# Reading a minibinder's interface with an actinomycete oxygenase domain

Our target is an ER-bound oxygenase mpaB/mpaB'/Rubber oxygenase catalytic domain-containing protein from Actinomycetes, possibly just one domain of it: MDEGLFGDAAVIRRVAAESLLLAGGGRATLLQIAHPDVARGVHDHSDFAERPLDRLRTTMTYVYGVLFGTRAEGEAISRAVAAVHRRVTGPGYRADDPDLQVWVNATLFDTAVLLYQRVFGPLPDAELDTCYQQYSVLATSIGCPADAWPADRAAFQRYWAHMIETVRVGAPAREIASALLRPATMPAVLRPGIPFHRFVTVGLLPEPIRAGYGYTWSARQQRRLDRGLSVTSAVYPRVPLVLRHALKDHYLRDLRQRLARRGQPRWTPPSPSGAPTPPVG

We start from this 88-residue minibinder: MTKEEVKELLKALKEIIKVLEALLPKVEEDDRKDFKDFIKFLKELKKYLEKELKNGTPPDSPENEYVLYFAIGIISFAAALFFYALKR

Folding the sequences together gives this model.
Amino acid sequence: MDEGLFGDAAVIRRVAAESLLLAGGGRATLLQIAHPDVARGVHDHSDFAERPLDRLRTTMTYVYGVLFGTRAEGEAISRAVAAVHRRVTGPGYRADDPDLQVWVNATLFDTAVLLYQRVFGPLPDAELDTCYQQYSVLATSIGCPADAWPADRAAFQRYWAHMIETVRVGAPAREIASALLRPATMPAVLRPGIPFHRFVTVGLLPEPIRAGYGYTWSARQQRRLDRGLSVTSAVYPRVPLVLRHALKDHYLRDLRQRLARRGQPRWTPPSPSGAPTPPVG
Amino acid sequence: MTKEEVKELLKALKEIIKVLEALLPKVEEDDRKDFKDFIKFLKELKKYLEKELKNGTPPDSPENEYVLYFAIGIISFAAALFFYALKR
């Protein structure tokens, strides 16, 4: 029986299954497009203004398919994403550039472990090292060379610090961020939740990235976020698993239904929004 | 989303709204408007989900997918406040 890339007890599955990580989707996206080449790919090759959630849906389907699907399911969604990335090119950039694939995947890993550990407490170092190595699969499944992924967590920490200090948020990134944080096409019932989404997203950004976007963030706002996360850590682990795993289960069912209708394990993303799939925590 | 998942979301929303309303008088004055606005938002989301469940509209429509998607994310954070209040 094909169980896929990981067993049920794998650290990456324990971390990635949590619906909590959705709160980091905005953080991961804004970090990704802080890299100018990623931003140009999204800006020039996607419908970010009219379909801002398509990228999130594609990313969720990819992550859950690779991490929780059978090998056939993971390969099918990986082929579809890789094909999209091969088409996202422009002057001086390619979405399938290993350097961009590593950066995008780094934002997924950092965001996932940031939120998981803030809510469940620090992972033991051995488990965090294991999870780190396991996360490389989200880059290598779409063609990134394995040796492009930083060799260990110490190398990753140096890489991350360097990238946070050197990426420069440009005008294309600011346009995408505006659409994400003030979506014009969001269903009316969800619009009152947008200020909360903005608050969490901006608050979770590293300060140099937040400053690059021109967002203000006060000590008072930081205390509110810290209190919210502390309350979350006291209570979220006791939430019924049906809710904690609902996003994972939803996107796996969707993937499986789409593959079954075709009679072949081929996933096609919703209408091309064009961009490299933004990883979500 | 399955009908079971929508029913679980509705149960969680009902309890979270009740707890947040009870907490409202204890919220700092500067935060009270934002807290009220969040409660109002949760009530509108609850009404929307109740309508969808009662009418039998398939949850996989584009509008329903976005609503259910954000409901899970928002309820994950709001559920933490609910369980925190129960422990106190």
């Amino acid at each position: 029986m094909d169980e896929g890339l990981f067993g049920d007890a794998a650290v990456i599955r324990r971390v990635a299954a949590e619906s909590l990580l959705l709160a980091g989707g905005g953080r991961a996206t804004l970090l990704q497009i802080a890299h100018p080449d990623v931003a140009r790919g999204v800006h020039d090759h996607s419908d970010f203004a009219e379909r801002p959630l398509d990228r999130l849906r594609t990313t969720m389907t990819y992550v859950y398919g690779v991490l929780f699907g059978t090998r056939a399911e993971g390969e099918a969604i990986s082929r579809a994403v890789a094909a999209v990335h091969r088409r996202v090119t422009g002057p001086g950039y390619r979405a399938d550039d290993p350097d961009l694939q590593v950066w995008v995947n780094a934002t997924l890993f950092d965001t996932a472990v940031l939120l998981y550990q803030r809510v469940f407490g620090p992972l033991p170092d051995a488990e965090l090292d294991t999870c780190y190595q396991q996360y490389s699969v989200l880059a290598t499944s779409i063609g990134c060379p394995a040796d492009a992924w930083p060799a260990d967590r110490a190398a990753f920490q140096r890489y991350w610090a360097h990238m946070i200090e050197t990426v420069r948020v440009g005008a294309p990134a600011r346009e995408i961020a505006s659409a994400l944080l003030r979506p014009a096409t969001m269903p009316a019932v969800l619009r009152p939740g947008i200020p909360f989404h903005r608050f969490v997203t901006v608050g979770l950004l590293p300060e140099p990235i937040r400053a690059g976007y021109g967002y203000t963030w006060s000590a008072r706002q930081q205390r509110r976020l810290d209190r919210g996360l502390s309350v979350t850590s006291a209570v979220y682990p006791r939430v019924p698993l049906v809710l904690r795993h609902a996003l994972k289960d939803h996107y796996l069912r969707d993937l499986r239904q789409r593959l079954a209708r075709r009679g072949q394990p081929r996933w096609t993303p919703p209408s091309p929004s064009g961009a490299p799939t933004p990883p979500v925590g | 989303m399955t009908k079971e998942e929508v029913k679980e979301l509705l149960k969680a929303l009902k309890e979270i709204i009740k707890v947040l309303e009870a907490l409202l008088p204890k919220v700092e004055e500067d935060d009270r408007k934002d807290f009220k606005d969040f409660i109002k938002f949760l009530k509108e989301l609850k009404k929307y989900l109740e309508k969808e469940l009662k009418n039998g509209t398939p949850p996989d429509s584009p509008e329903n997918e976005y609503v259910l998607y954000f409901a899970i994310g928002i309820i994950s954070f709001a559920a933490a406040l609910f369980f925190y209040a129960l422990k106190r």

The site is mostly helical and largely hydrophobic. The target offers greasy side chains around Leu22, from Met186 to Val200, and from Leu225 to Leu247, along with charged ones such as Arg57 and Arg253. From here on, I label target residues as the target's, and all others belong to the binder.

Every structure and every effect on binding comes from a computer prediction, not a laboratory experiment. We compare each mutant with the parent sequence, the best design up to that point, and only improvements carry forward.

## 1. Tyrosine 66 to histidine, alanine 79 to isoleucine

This mutant is predicted to bind less tightly than the parent sequence. In the parent, Tyr66 on helix 3 rests against the target's Leu53 and Pro187, while Ala79 grazes target Val235. Histidine offers a smaller, more polar ring and isoleucine adds bulk, but the mutant cannot be placed reliably, so its contacts are unknown.

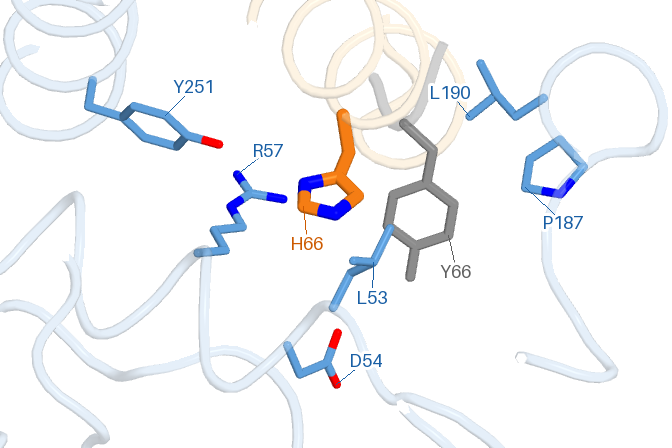
Tyrosine 66 to histidine, overlaid on the parent's pose, with the old side chain gray, the new one orange, and target residues including Leu53 and Pro187 blue. Each close-up shows one of several predicted models, with close polar atoms joined by dashes; the discussion ignores those that don't recur across predictions.

## 2. Tyrosine 69 to isoleucine, tyrosine 84 to phenylalanine, arginine 88 to aspartate

There is reason to expect much stronger binding here. Ile69 keeps the target's Leu22 and Tyr251 as neighbors and trades its Leu56 for Leu247. Residue 84 leaves target Val231 for target Phe199 and Arg224, adding a backbone hydrogen bond with target Arg227, which Asp88 just reaches.

Shedding two hydroxyls plausibly suits these greasy surfaces, though we cannot divide the credit. All three mutations carry forward.

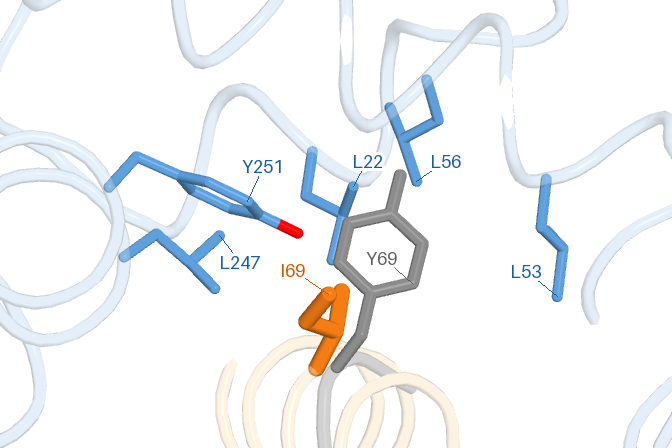
Tyrosine 69 to isoleucine, beside target Leu22, Leu56, Leu247 and Tyr251.

## 3. Glutamate 5 to lysine, glutamate 65 to glutamine

The computed outcome is a large loss of binding. In the parent sequence, Glu5 forms a salt bridge with target Arg253, despite the target's nearby Asp249. Glu65 forms another with target Arg57 and hydrogen bonds to target Tyr251. Reversing one charge and erasing the other probably sacrifices both bridges, although there is no trustworthy mutant structure to check.

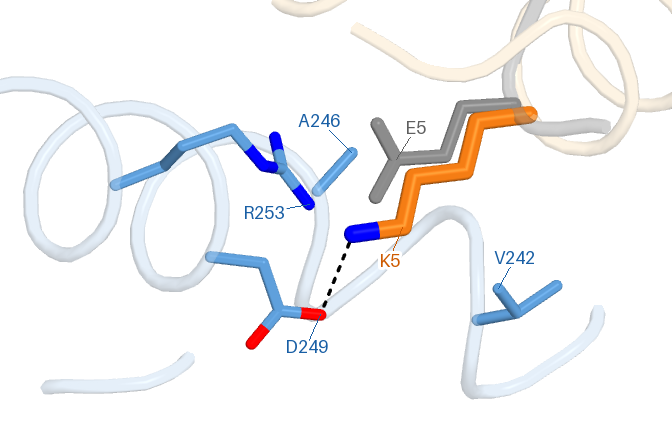
Glutamate 5 to lysine, near target Asp249 and Arg253.

## 4. Methionine 1 to histidine, leucine 9 to phenylalanine, tyrosine 48 to phenylalanine

When these go in, the modelled complex is much weaker. Met1 lies against target His250 and makes a backbone hydrogen bond with it, whereas His1 merely brushes target Arg253. Phe48 loosens the tyrosine's contact with target Val189. Phe9 does gain contact with target Leu243 and Ala246, apparently too little to compensate.

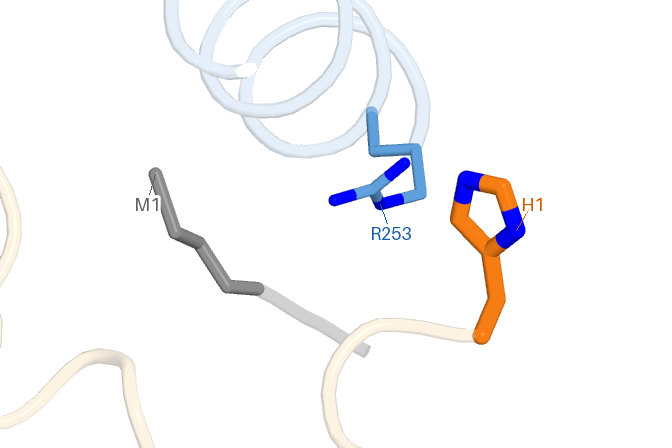
Methionine 1 to histidine, near target Arg253, with the old binder overlaid on the new pose.

## 5. Alanine 12 to arginine, alanine 85 to leucine

As a result of this pair, predicted affinity decreases. Ala12 only skims target Leu243, while Arg12 lies along the target's Pro240 and Leu243. Position 85 has no steady partner either way. The cost may come from putting a charge beside nonpolar residues, or from the lost salt bridge between Asp31 and target Arg220.

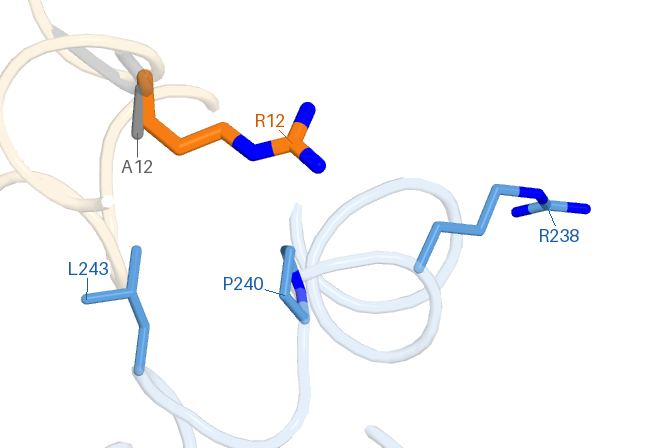
Alanine 12 to arginine, beside target Arg238, Pro240 and Leu243.

## 6. Glutamate 8 to arginine, phenylalanine 41 to methionine

Checked in silico, this looks like a downgrade. Both positions keep their partners: target Val242 and Leu243 for residue 8, and target Leu190, Pro192 and Gly193 for residue 41. Those contacts explain little. Elsewhere, though, Met1 lets go of target His250 and Tyr48 of target Val189, so the damage may be indirect.

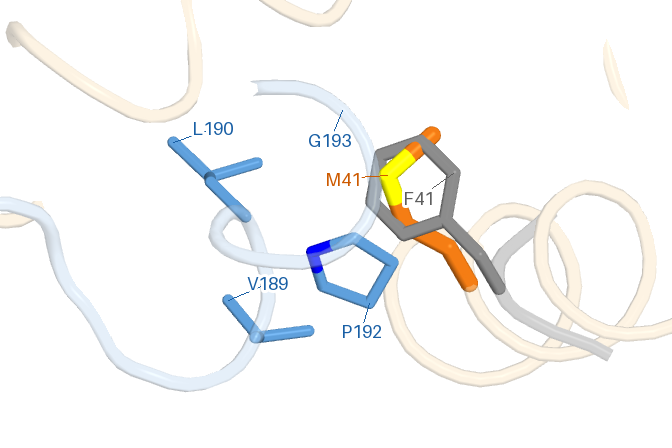
Phenylalanine 41 to methionine, against target Leu190, Pro192 and Gly193.

## 7. Methionine 1 to phenylalanine, phenylalanine 70 to tryptophan

This mutant is predicted to bind more tightly than the parent sequence. Phe1 preserves the contact and backbone hydrogen bond with target His250 and adds target Ala246 and Leu247. Phe70 meets the target's Leu190 and Gly193, while the broader Trp70 spans its Met186, Leu190 and His197.

Either ring could help by burying more nonpolar surface. We keep both.

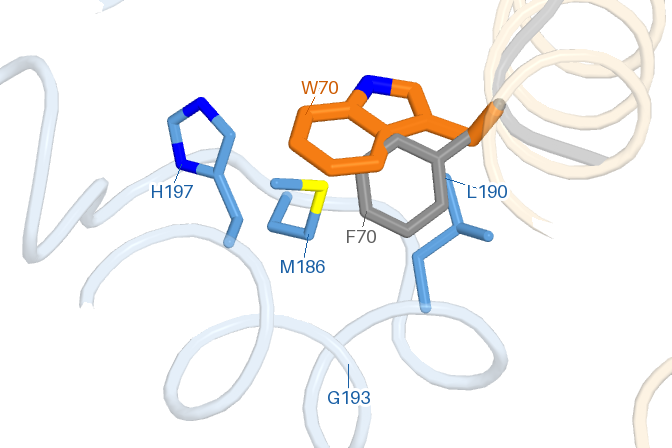
Phenylalanine 70 to tryptophan, among target Met186, Leu190, Gly193 and His197.

## 8. Phenylalanine 1 to proline, serine 76 to alanine

We have reason to expect weaker binding. Ala76 touches target Tyr236 just as serine does. Pro1, however, gives up the target's Ala246 and Leu247 and the hydrogen bond to its His250, leaving only glancing contacts. Proline's short reach seems the likelier cause.

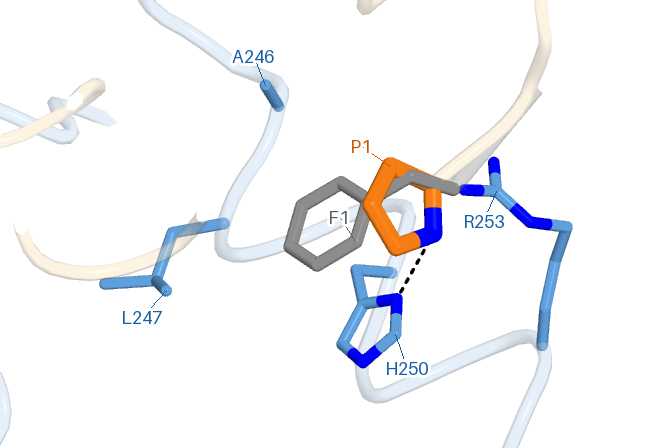
Phenylalanine 1 to proline, near target Ala246, Leu247 and His250.

## 9. Glutamate 5 to histidine, glutamate 65 to serine

The predicted outcome for target engagement is a loss. His5 settles against target Ala246 without the bridge to target Arg253. Ser65 loses the target's Arg57 and Leu53 and scarcely reaches its His250. Asp60 picks up target Arg253, apparently without making up the difference. As in mutant 3, at least one of these carboxylates seems to matter.

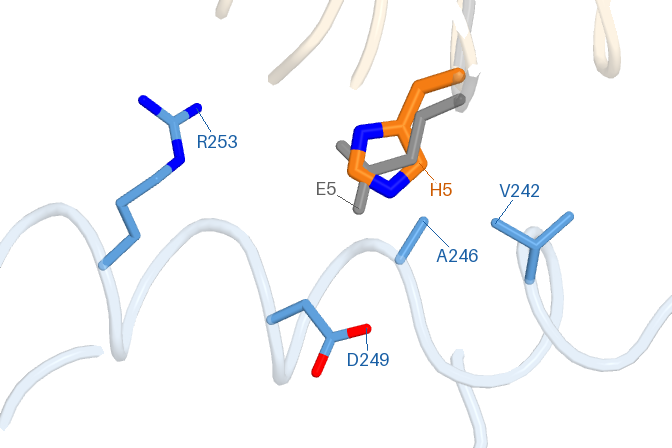
Glutamate 5 to histidine, beside target Ala246, Asp249 and Arg253.

## 10. Aspartate 34 to methionine, alanine 79 to proline

With these introduced, the computed complex is weaker. Met34 loses aspartate's faint contact with target Arg224, and the bridge from Asp31 to target Arg220 disappears. Ala79 touches the target's Val231 and Val235, but Pro79 keeps only the first. These small losses may add up, though none is isolated.

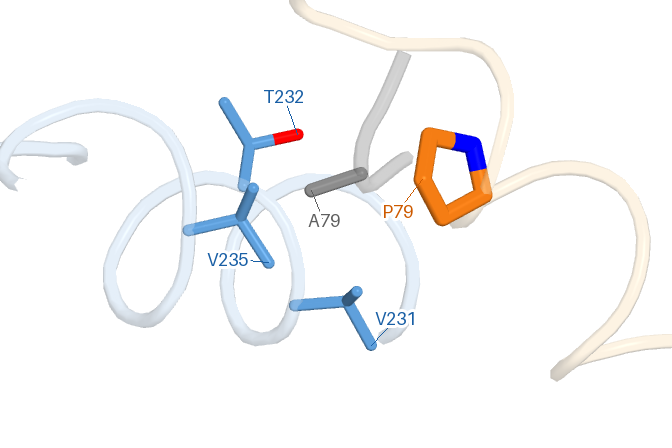
Alanine 79 to proline, near target Val231, Thr232 and Val235.

## 11. Glutamate 65 to aspartate, isoleucine 72 to methionine, alanine 79 to serine

Modelled affinity falls with this trio. The shorter Asp65 still pairs with target Arg57 but loses the target's Leu53 and the hydrogen bond to its His250. Residue 72 shifts from target Leu247 to target Leu243 and Ala246, and polar Ser79 leaves both target valines. Reach may matter alongside charge at position 65, but the other mutations cloud that inference.

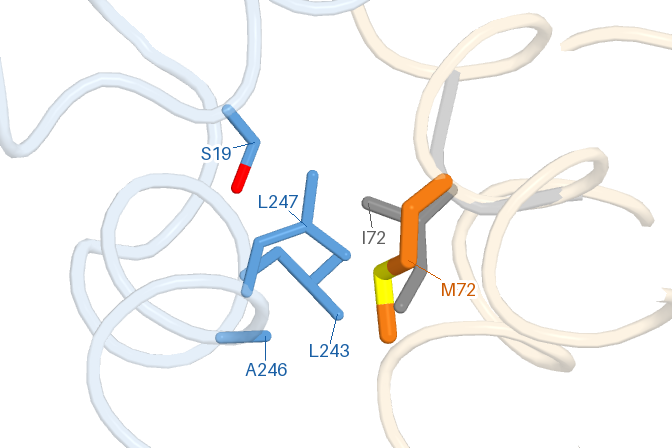
Isoleucine 72 to methionine, among target Leu243, Ala246 and Leu247.

## 12. Alanine 79 to isoleucine, phenylalanine 82 to tyrosine

In the computation, this looks like a step down. Tyr82 leans on target Val231, which phenylalanine only brushes. Yet Ile79, although greasier than alanine, loses the target's Val231 and Val235. Perhaps a branched side chain fits poorly on this part of helix 4.

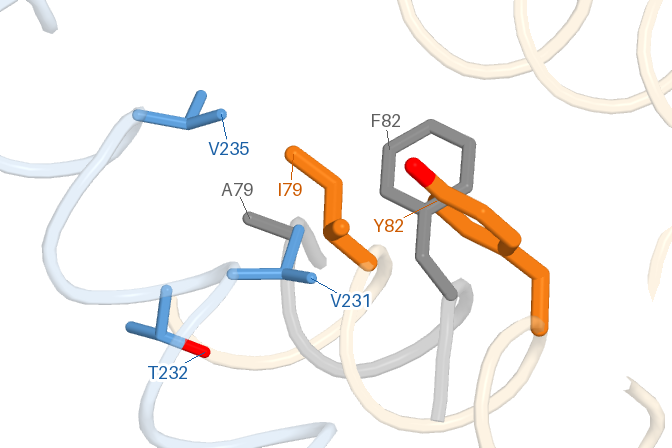
Phenylalanine 82 to tyrosine and alanine 79 to isoleucine, near target Val231, Thr232 and Val235.

## 13. Glycine 73 to phenylalanine, alanine 80 to valine

This mutant is expected to bind more tightly than the parent sequence. Gly73 hardly reaches target Leu22, whereas Phe73 nestles among the target's Leu22, Ala23, Phe196, His197 and Val200. Residue 80 moves from target Gly228 to target Phe196.

The natural reading is that the ring fills a vacant, mostly hydrophobic pocket, though valine may contribute. Notice that the gain comes even as Asp31 loses its salt bridges to target Arg220 and Arg224. Both mutations carry forward.

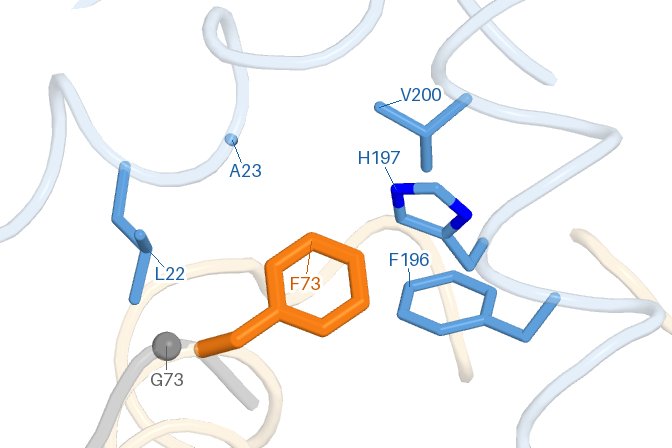
Glycine 73 to phenylalanine, among target Leu22, Ala23, Phe196, His197 and Val200.

## 14. Glutamate 4 to glutamine, leucine 9 to methionine, valine 67 to histidine

Here we can expect weaker binding. Gln4 eases away from target Val242, while Met9 retains target Leu243. His67 keeps target Leu190 and adds target Val189, but a polar ring may be unwelcome on that greasy patch. Elsewhere, Phe1 loses target Leu247, and Ala78 its backbone hydrogen bond to target Thr232.

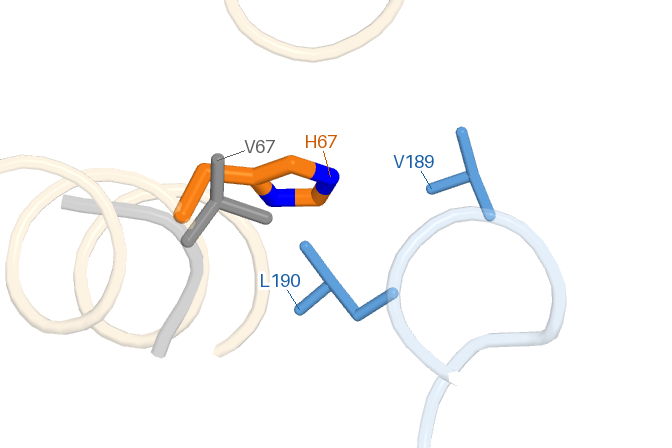
Valine 67 to histidine, against target Val189 and Leu190.

## 15. Aspartate 37 to glycine, isoleucine 75 to valine

The modelled result is a loss of binding. Val75, one carbon smaller, retains little of isoleucine's contact with target Leu243, and Ala78 and Ala79 also shed contacts. Residue 37 has no steady target partner before or after, but flexible glycine could destabilize helix 2.

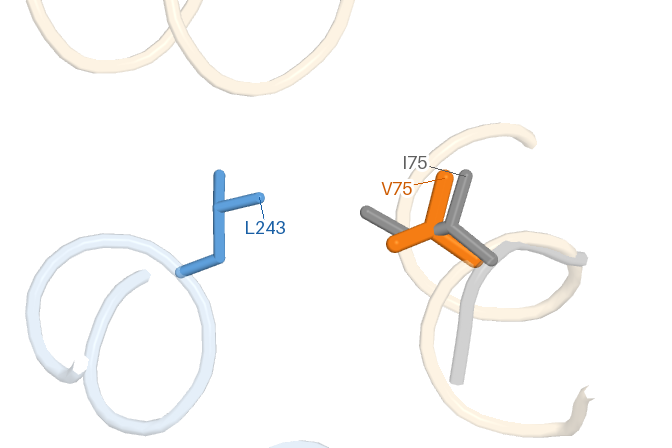
Isoleucine 75 to valine, beside target Leu243.

## 16. Leucine 9 to asparagine, alanine 79 to proline

When this pair is introduced, the predicted complex is weaker. Asn9 still meets target Leu243, but with a polar amide in place of hydrocarbon, which may be costly. Residue 79 moves from the target's Phe196 and Gly228 to its Val231, Thr232 and Val235. Val80 gains contacts while Ala78 loses its hydrogen bond to target Thr232, so the evidence on helix 4 is mixed.

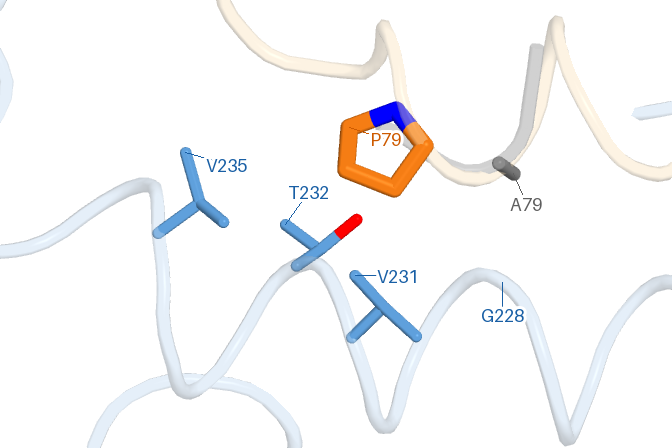
Alanine 79 to proline, near target Gly228, Val231, Thr232 and Val235, with the old binder overlaid on the new pose.

## 17. Alanine 79 to proline, leucine 81 to alanine

With these mutations, predicted affinity holds about level. Pro79 keeps target Gly228 and exchanges target Phe196 for target Val231 and Thr232. Residue 81, which skims target Val231 as leucine, takes over target Phe196 as alanine. The trades may cancel, suggesting that proline's effect depends on its company. The parent sequence stays.

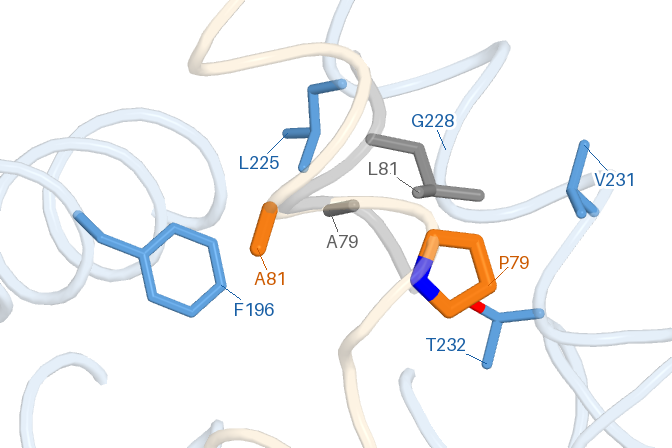
Alanine 79 to proline and leucine 81 to alanine, near target Phe196, Gly228, Val231 and Thr232.

## What this target wants from a binder

The best design overall is mutant 13, predicted to bind far better than the start: FTKEEVKELLKALKEIIKVLEALLPKVEEDDRKDFKDFIKFLKELKKYLEKELKNGTPPDSPENEYVLIWAIFIISFAAVLFFFALKD

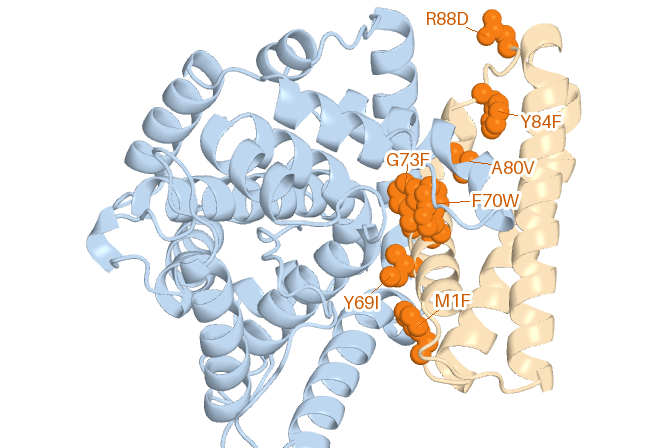
The whole final complex, with the target pale blue, the binder pale orange, and side chains that differ from the start as orange spheres.

This design carries Phe1, Ile69, Trp70, Phe73, Val80, Phe84 and Asp88, and its interface is modelled with confidence. These mutations arrive in groups, so individual credit remains an inference, and Phe84 and Asp88 end up without steady target contacts.

The predictions favor a hydrophobic face on helix 3: isoleucine at 69 against target Leu22, tryptophan at 70 across target Met186, Leu190 and His197, and phenylalanine at 73 between target Ala23 and Phe196. Phe41, Tyr66, Phe77, Phe82 and Phe83 extend that aromatic surface. They also favor a large nonpolar residue at position 1 beside target His250, and glutamates at 5 and 65 facing target Arg253 and Arg57.

The predictions go against mutants that remove those two charges, put histidine or proline at position 1, bring polar groups to 9 or 67, or trim Ile75. At 79, no replacement tried comes with an improvement over alanine. In short, they favor filling the target's greasy hollows with rings while keeping those two arginines paired.